Side-chain substitutions in a minibinder against dTDP-4-dehydrorhamnose 3,5-epimerase

The target was a bacterial dTDP-4-dehydrorhamnose 3,5-epimerase, with this sequence: MPLNITRHDLQGVLTVTPVRHADARGFFSETWNAAQFAAHGIRTDFVQDNQSLSRDAGVLRGLHYQAPPAAQAKLVRVLRGAVLDVVVDIRRGSPTFGQHVKVELSAANWAQIYVPEGFAHGLLSLEPDTEVLYKVSAHYAPAQDAGIAWDDPALGIDWGWPAERLILSEKDRHHPRLADITSPFVFDPEPVG

The starting design was a minibinder of 63 residues: MRRYNPNFPFMRNQLKDFPAEELRKISERFLAALRRTGKASPEEIEEVAEAFDRLIEETAARE

Predicted starting complex, target first:
Amino acid sequence: MPLNITRHDLQGVLTVTPVRHADARGFFSETWNAAQFAAHGIRTDFVQDNQSLSRDAGVLRGLHYQAPPAAQAKLVRVLRGAVLDVVVDIRRGSPTFGQHVKVELSAANWAQIYVPEGFAHGLLSLEPDTEVLYKVSAHYAPAQDAGIAWDDPALGIDWGWPAERLILSEKDRHHPRLADITSPFVFDPEPVG
Amino acid sequence: MRRYNPNFPFMRNQLKDFPAEELRKISERFLAALRRTGKASPEEIEEVAEAFDRLIEETAARE
Repeated sequence: MPLNITRHDLQGVLTVTPVRHADARGFFSETWNAAQFAAHGIRTDFVQDNQSLSRDAGVLRGLHYQAPPAAQAKLVRVLRGAVLDVVVDIRRGSPTFGQHVKVELSAANWAQIYVPEGFAHGLLSLEPDTEVLYKVSAHYAPAQDAGIAWDDPALGIDWGWPAERLILSEKDRHHPRLADITSPFVFDPEPVG
Repeated sequence: MRRYNPNFPFMRNQLKDFPAEELRKISERFLAALRRTGKASPEEIEEVAEAFDRLIEETAARE
């Protein structure tokens, strides 16, 4: 079954839209199929699924990454509601270092975003009771769990939400700016696929 | 209002451990990407090129 793929300016970041086969009962969709995704260059071995519920619109989670040796690729989809998904290139020496993409993901548009290792990831709930499911390529590793500031002015991310109305965890309010860390990721112009 | 911060990629924490030869390759790839995407004005691209040249010169002088 074909996937609809959108490539982004950040090398390796993909928006993926599976087909929904609709009839009078509803729909059927293969939202993950390892062979199908591998045919489009996503050969990641996912090992853990995570699900979150954001009760309010305006919940911001991020910008997160896990450092090596527990680096994560992610495949993110929305089960209910909508998010603005933001991905920041933090690979040292990347031609797009410090640049970001923003993608709306929703239950309505059925889009998923594939985020390779070497990116910081965040999302903002756009509707109440938004549910996100995402796959990761490495287990949660608290010693490697890290982040960069969602509001880092050098990143120039327009979240489209008044900052005073955002809901963040205490941890996510206090991540360092990208300039204040040395990223653990180095860009590979010839990535091993 | 700038849409791109030309100083961000050159923060020394991120490029400090690369030898000058690698910095030249990084510069070429970075500038090519900026030209392709249209995210930066010609003036911003020139600022990035000059910043890379300064970093490469400084790095080469230490080698």

The site consisted mostly of target loops, one stretch running from Arg92 to Gln99 and another from Leu178 to Pro189, with Asp9 and Ala154 nearby. Every structure and binding effect described here came from computation, and none was measured. Each round made one or two substitutions in the parent sequence, meaning the best design up to that point.

Round 1 made Q14I in the binder's first helix, where Gln14 lay against target Arg92 and Phe97 and hydrogen-bonded to the backbone of Leu178, Ile181 and Ser183. The binder bearing Q14I was predicted to fall far short of the parent sequence. It could not be placed reliably on the target, probably because an isoleucine side chain cannot make those hydrogen bonds.

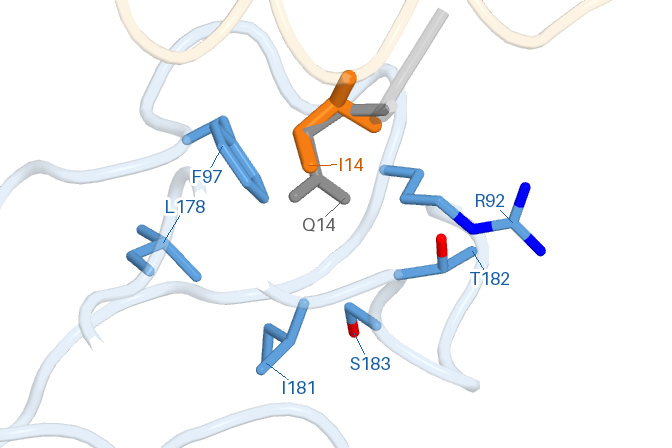
Q14I is shown with the old side chain in gray, the new one in orange, and target residues including Arg92, Leu178, Ile181 and Ser183 in blue. Only one of the repeated predictions is pictured each time, with dashes for its possible hydrogen bonds; some don't hold up in repeat predictions, and the text doesn't count them.

Round 2 tried F18T in a binder loop, where Phe18 rested on target Arg92 and Val186. The computed verdict was strongly detrimental. No dependable pose emerged, and threonine was presumably too short to cover the surface that the ring had covered.

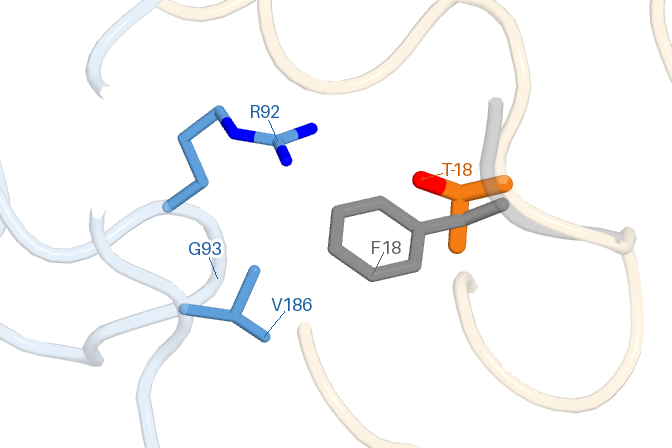
F18T is overlaid on the parent's pose beside target Arg92, Gly93 and Val186.

Round 3 paired I26Y in the second helix with K39H in a loop. Ile26 had touched target Gly93, and Lys39 had formed a salt bridge with target Asp9. Together, the substitutions made predicted binding much worse and left the pose uncertain. Crowding by tyrosine or loss of the charge pair could have been responsible.

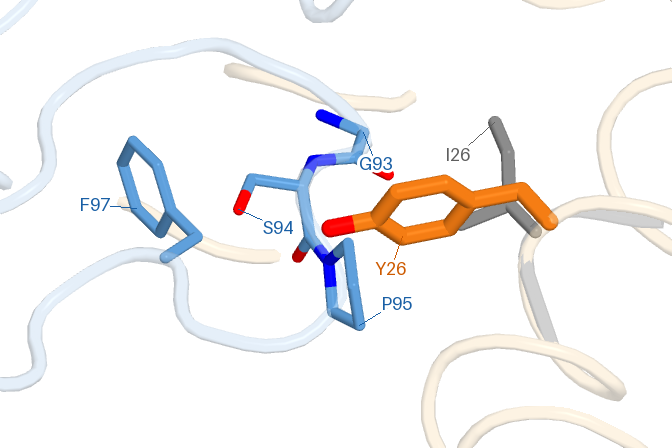
I26Y is overlaid on the parent's pose near target Gly93, Ser94, Pro95 and Phe97.

Round 4 made Q14V, again replacing the glutamine that bonded to the target backbone. Were it adopted, the parent sequence would be expected to remain by far the better binder. Valine, like isoleucine, gave no trustworthy pose, suggesting that this spot needed glutamine's reach and polar amide.

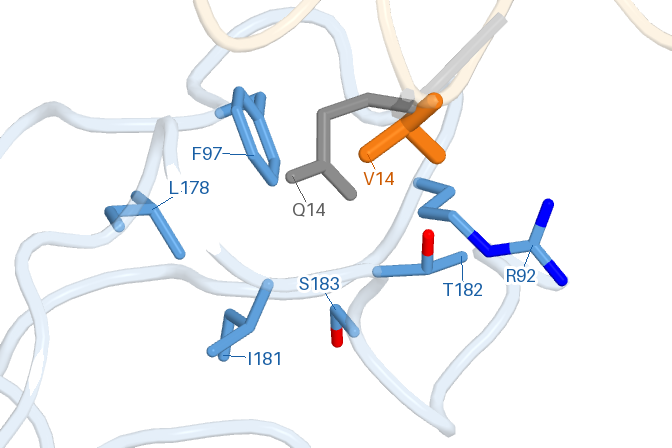
Q14V is overlaid on the parent's pose among target Arg92, Leu178, Ile181 and Ser183.

Round 5 introduced N5K in the binder's opening loop, where Asn5 only grazed target Ala154. In the predictions, this binder underperformed the parent sequence by a wide margin, and its placement was unresolved. So faint an original contact did not explain so large a loss.

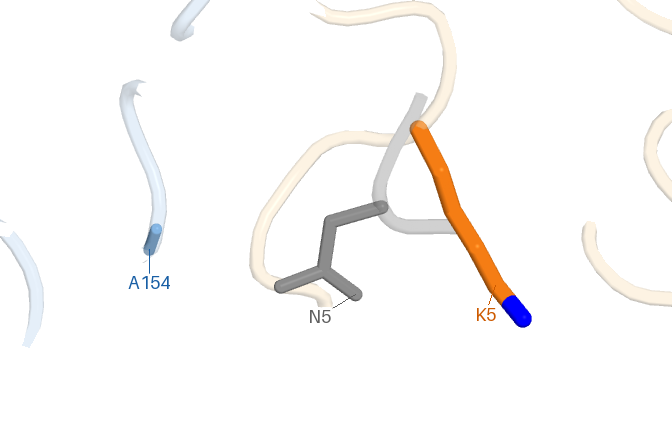
N5K is overlaid on the parent's pose next to target Ala154.

Round 6 made F30H in the second helix, where Phe30 sat against target Pro95. The modelled verdict was strongly beneficial, and F30H entered the parent sequence. His30 still met Pro95, while binder Ala33 lost its contact with that proline. The contacts did not account for the gain, though a smaller, more polar ring may have suited the loop's exposed backbone.

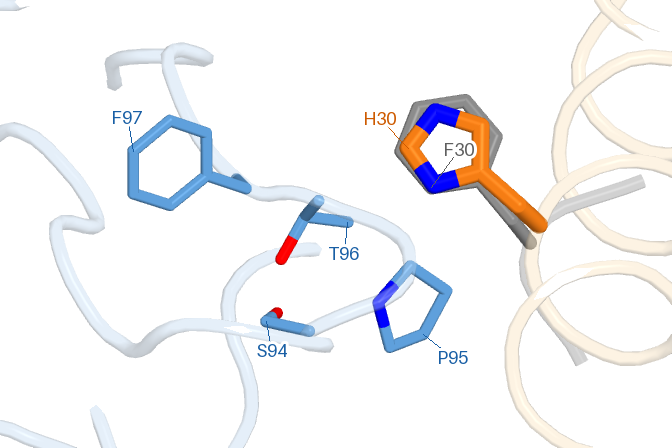
F30H is shown beside target Ser94, Pro95, Thr96 and Phe97.

Round 7 combined F10I in the first helix with T37M in the second. Phe10 had touched target Phe97, Ala154 and Ala179, whereas Thr37 had no consistent partner. The pair made predicted binding much better, and both were carried forward.

In a shifted pose, Ile10 met target Phe97, Leu178 and Ala179, and Met37 reached Pro95 and Thr96. Binder Tyr4 also settled on Pro95, and binder Asn5 hydrogen-bonded to the backbone of Pro95 and Phe97, although Gln14 and Ile26 parted from target Phe97 and Gly93, respectively. A closer fit around Pro95 was a plausible reason, but neither substitution could be credited alone.

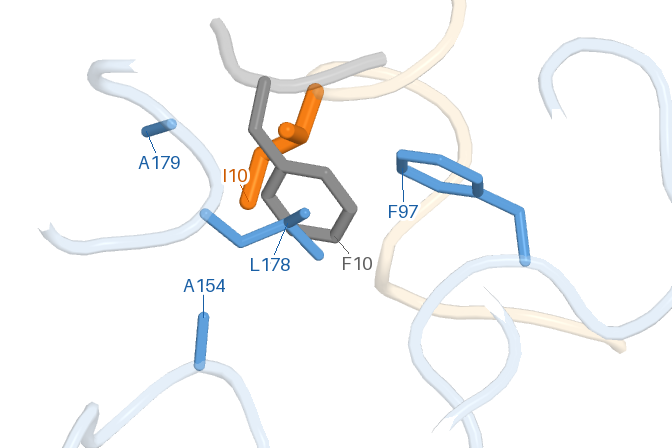
F10I is shown among target Phe97, Ala154, Leu178 and Ala179.

Round 8 changed two binder loops with N5Y and F18D. Asn5 had held those backbone bonds and touched target Gln99, while Phe18 had covered target Arg92 and Val186. If both went ahead, the parent sequence was expected to stay much the stronger binder. No reliable pose was found, and losing either the amide's bonds or the ring's packing could have been the cause.

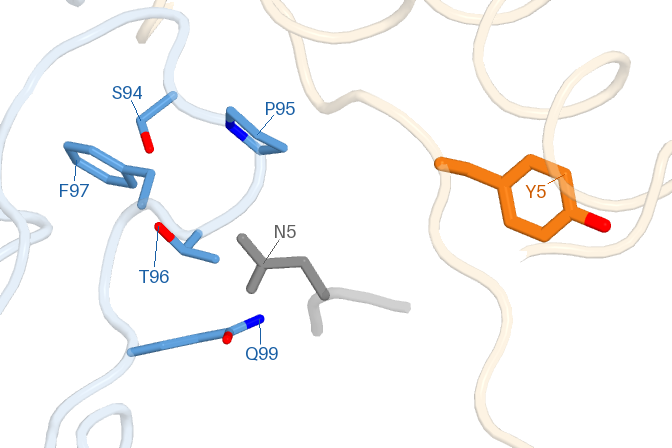
N5Y is overlaid on the parent's pose near target Pro95, Phe97 and Gln99.

Round 9 tried M11N in the first helix, where Met11 lay across target Arg92, Gly93 and Phe97. The binder bearing M11N was predicted to underperform the parent sequence. Asn11 kept only Phe97, the pose moved, and the binder lost Asn5's backbone bonds and Tyr4's contact with target Pro95. A short polar side chain apparently could not fill methionine's place.

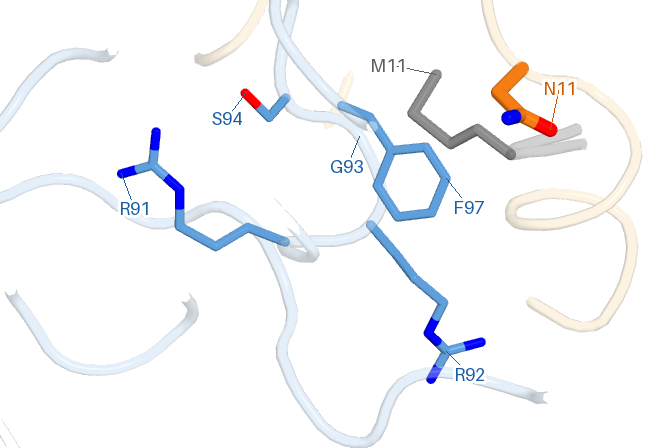
M11N is shown beside target Arg92, Gly93 and Phe97.

Round 10 joined the reversion I10F to R36A in the second helix. Ile10 had nestled against target Phe97, Leu178 and Ala179, and Arg36 had just brushed target Pro189. The computed verdict was heavily detrimental. Phe10 added target Ala154 and Ala36 made no lasting contact, while binder Asn5 lost its backbone bonds and binder Asn7 left Phe97. The larger ring may have displaced that end of the binder, though R36A could also have contributed.

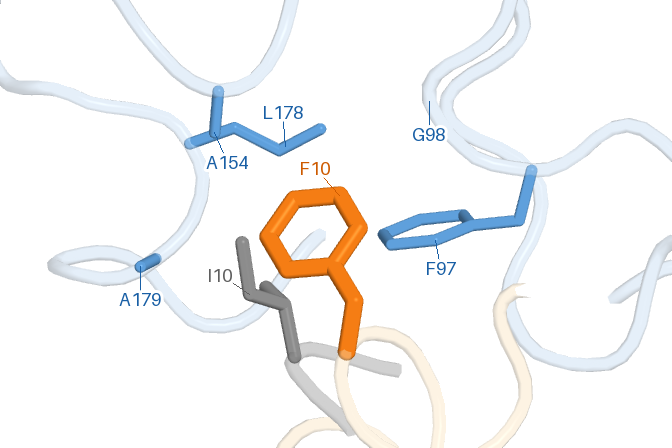
I10F is shown with target Phe97, Gly98, Ala154, Leu178 and Ala179.

Round 11 made N5Y and I10Y, replacing the asparagine bonded to target Pro95 and Phe97 and the isoleucine beside target Leu178 and Ala179. These made modelled binding much weaker. Tyr10 kept the packing and added a hydrogen bond to the Ala179 backbone, but Tyr5 only skimmed target Pro95 and Gln99, and binder Tyr4 and Asn7 lost packing contacts. The new bond seemingly could not offset a loosened opening segment.

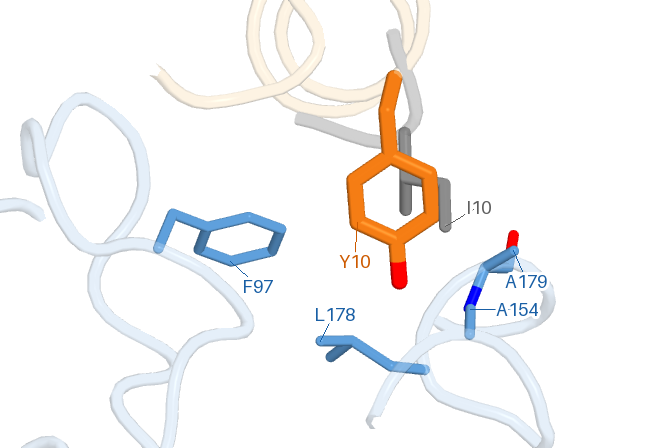
I10Y is shown among target Phe97, Ala154, Leu178 and Ala179.

Round 12 tried R29V in the second helix, where Arg29 leaned on target Pro189. With this substitution, the parent sequence would be roughly matched in predicted binding, and it was not kept. Val29 touched both Phe187 and Pro189 of the target, suggesting that nonpolar contact sufficed and the charge mattered little.

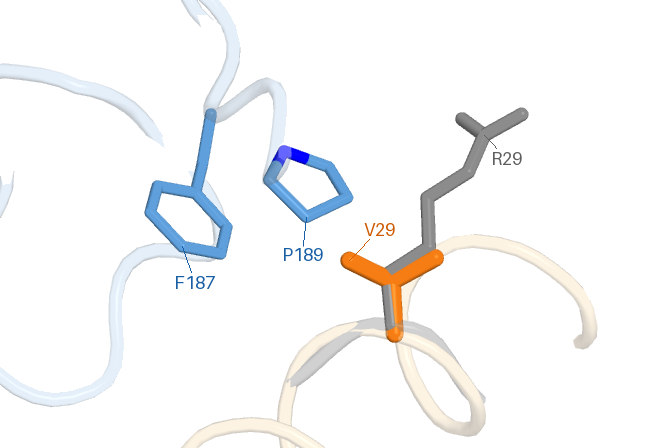
R29V is shown next to target Phe187 and Pro189.

Round 13 paired M11I with R29A, changing the residue over target Arg92, Gly93 and Phe97 and the one on target Pro189. This binder fell far behind the parent sequence in the predictions. Ala29 touched Phe187 and Pro189, as valine had, but Ile11 scarcely reached target Ser94 and Phe97. Binder Asn5 lost its hold, even as Leu15 and Ile26 gained contact with target Gly93. Position 11 was the likelier cause, although the pairing left that unproven.

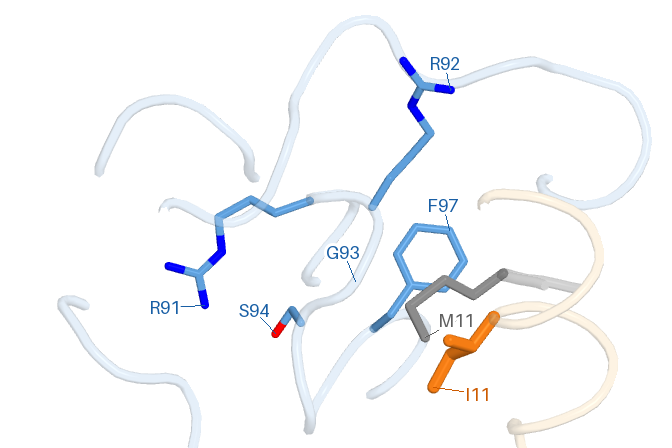
M11I is shown beside target Arg92, Gly93, Ser94 and Phe97.

Round 14 made I10V, trimming the side chain that met target Phe97, Leu178 and Ala179. The computed verdict was inconsequential, and Ile10 stayed. Val10 kept the same partners, so isoleucine's extra carbon appeared dispensable.

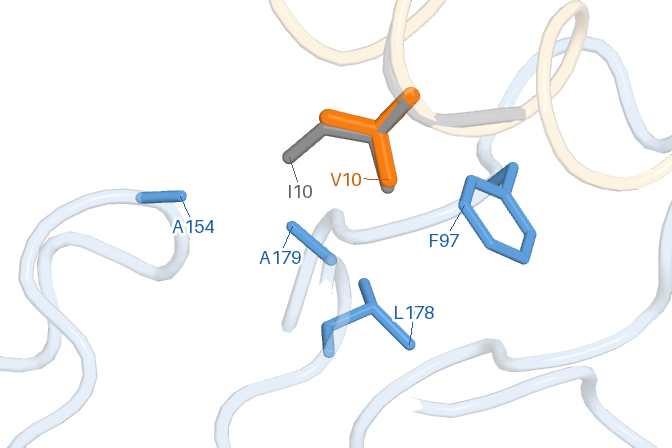
I10V is shown with target Phe97, Ala154, Leu178 and Ala179.

Round 15 combined M11V with H30N. Met11 had spanned target Arg92, Gly93 and Phe97, and His30 by now touched Gly93 and Pro95 and hydrogen-bonded to the Gly93 backbone. The pair made predicted binding far worse. Asn30 preserved that bond and the Pro95 contact, but Val11 had no stable partner, the pose shifted, and binder Asn5 again let go. Loss of methionine's reach probably mattered, though H30N could have shared the blame.

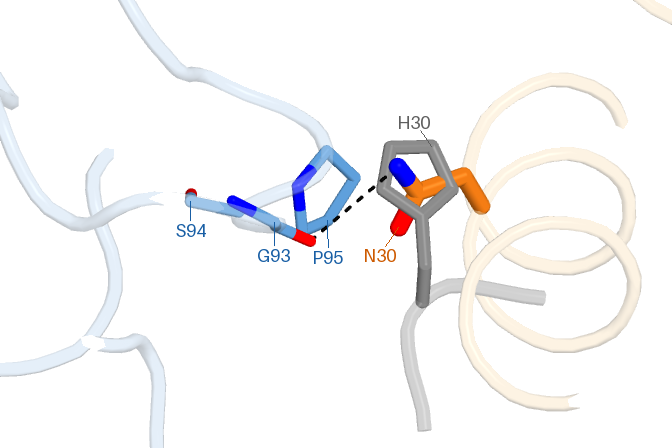
H30N is shown beside target Gly93, Ser94 and Pro95.

Round 16 tried M11Y alone, at the same contact with target Arg92, Gly93 and Phe97. Had it been adopted, the parent sequence would have remained far ahead in modelled binding. Tyr11 retained only Phe97, and binder Tyr4 and Asn5 lost their links to target Pro95. Since shorter, branched and aromatic replacements had all lost Arg92 and Gly93, the position seemed to need a long, slender, flexible chain.

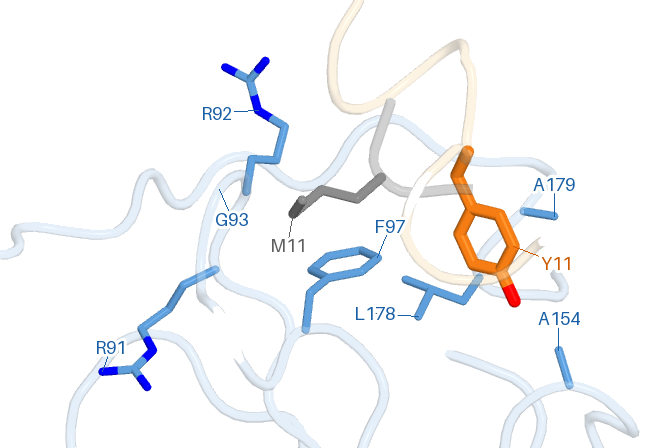
M11Y is shown among target residues including Arg92, Gly93, Phe97 and Leu178.

Round 17 made R12L in the first helix, where Arg12 had no persistent contact with the target. It made predicted binding better and joined the parent sequence. Leu12 did not engage the target either, but binder Asp17 gained a salt bridge with target Arg92. Removing a positive charge may have freed Asp17, or leucine may have steadied the helix; either effect would have been indirect.

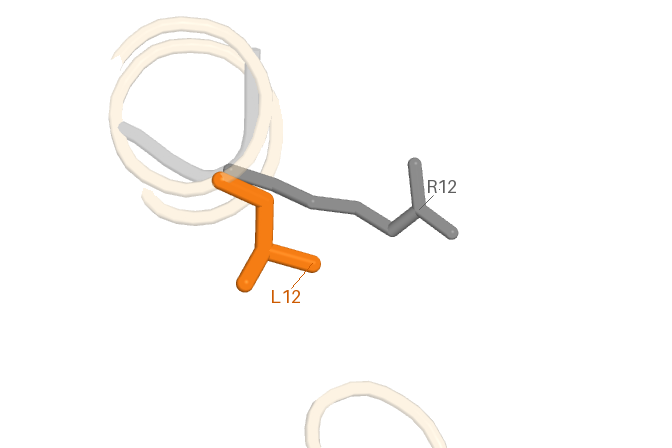
R12L is shown with no target residue near enough to be drawn.

Round 18 paired I10L with A33L in the second helix. Ile10 had touched target Phe97, Leu178 and Ala179, and Ala33 had sat against target Pro95 and Phe187. If both went ahead, the parent sequence was expected to remain the better binder, so it stood. Both leucines kept those partners and Leu33 added target Gln11, but the Asp17 salt bridge disappeared, as did binder Gln14's contact with target Thr182. Either change in shape may have nudged the first helix.

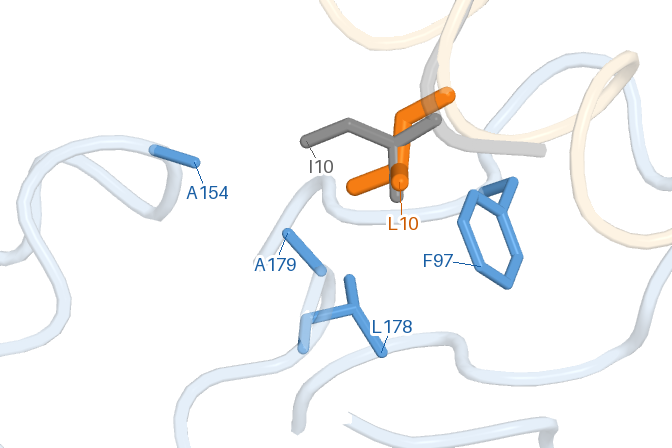
I10L is shown among target Phe97, Ala154, Leu178 and Ala179.

The best design overall carried F10I, R12L, F30H and T37M. It had a confidently modelled interface and was predicted to bind far better than the start. Its sequence was: MRRYNPNFPIMLNQLKDFPAEELRKISERHLAALRRMGKASPEEIEEVAEAFDRLIEETAARE

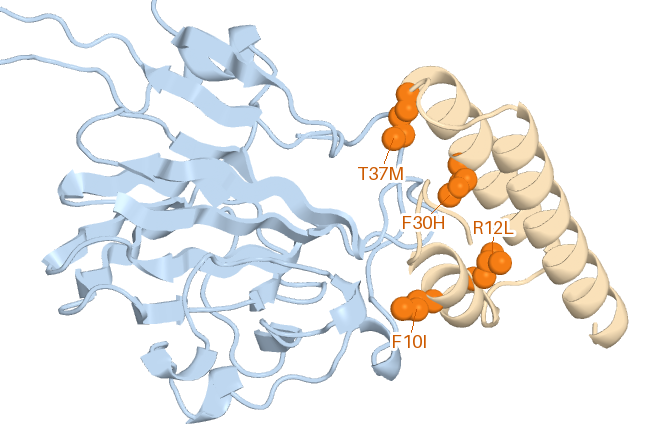
The whole final complex is shown with the target in pale blue, the binder in pale orange, and side chains that differ from the start as orange spheres.

So what did this target want from a binder? The predictions favored polar side chains that could bond to its exposed backbone. Binder Gln14 did this at target Leu178, Ile181 and Ser183, and binder Asn5 at target Pro95 and Phe97. Histidine was preferred to phenylalanine at binder position 30, where it eventually bonded to target Gly93. Binder Asn7 made similar bonds to target Gly98 and Ala154, but was never varied.

Around those bonds, the predictions favored nonpolar side chains of fitting shape: a flexible methionine at binder position 11, a phenylalanine at 18 against target Arg92 and Val186, and a compact isoleucine or valine at 10. Binder Met37 covered target Pro95 and Thr96, though its contribution was never isolated. Binder Asp17 and Lys39 supplied salt bridges to target Arg92 and Asp9. Leucine was preferred to arginine at position 12, while position 29 accepted arginine or valine.

The predictions argued against branched hydrophobic residues at 14, lysine at 5, threonine at 18 and every replacement tried at 11. Aromatic rings at 5, 10 and 26 also fared poorly, although each came with a second substitution. Above all, they disfavored variants that gained a local contact while giving up the hydrogen bonds that held the binder's opening loop to the target's backbone.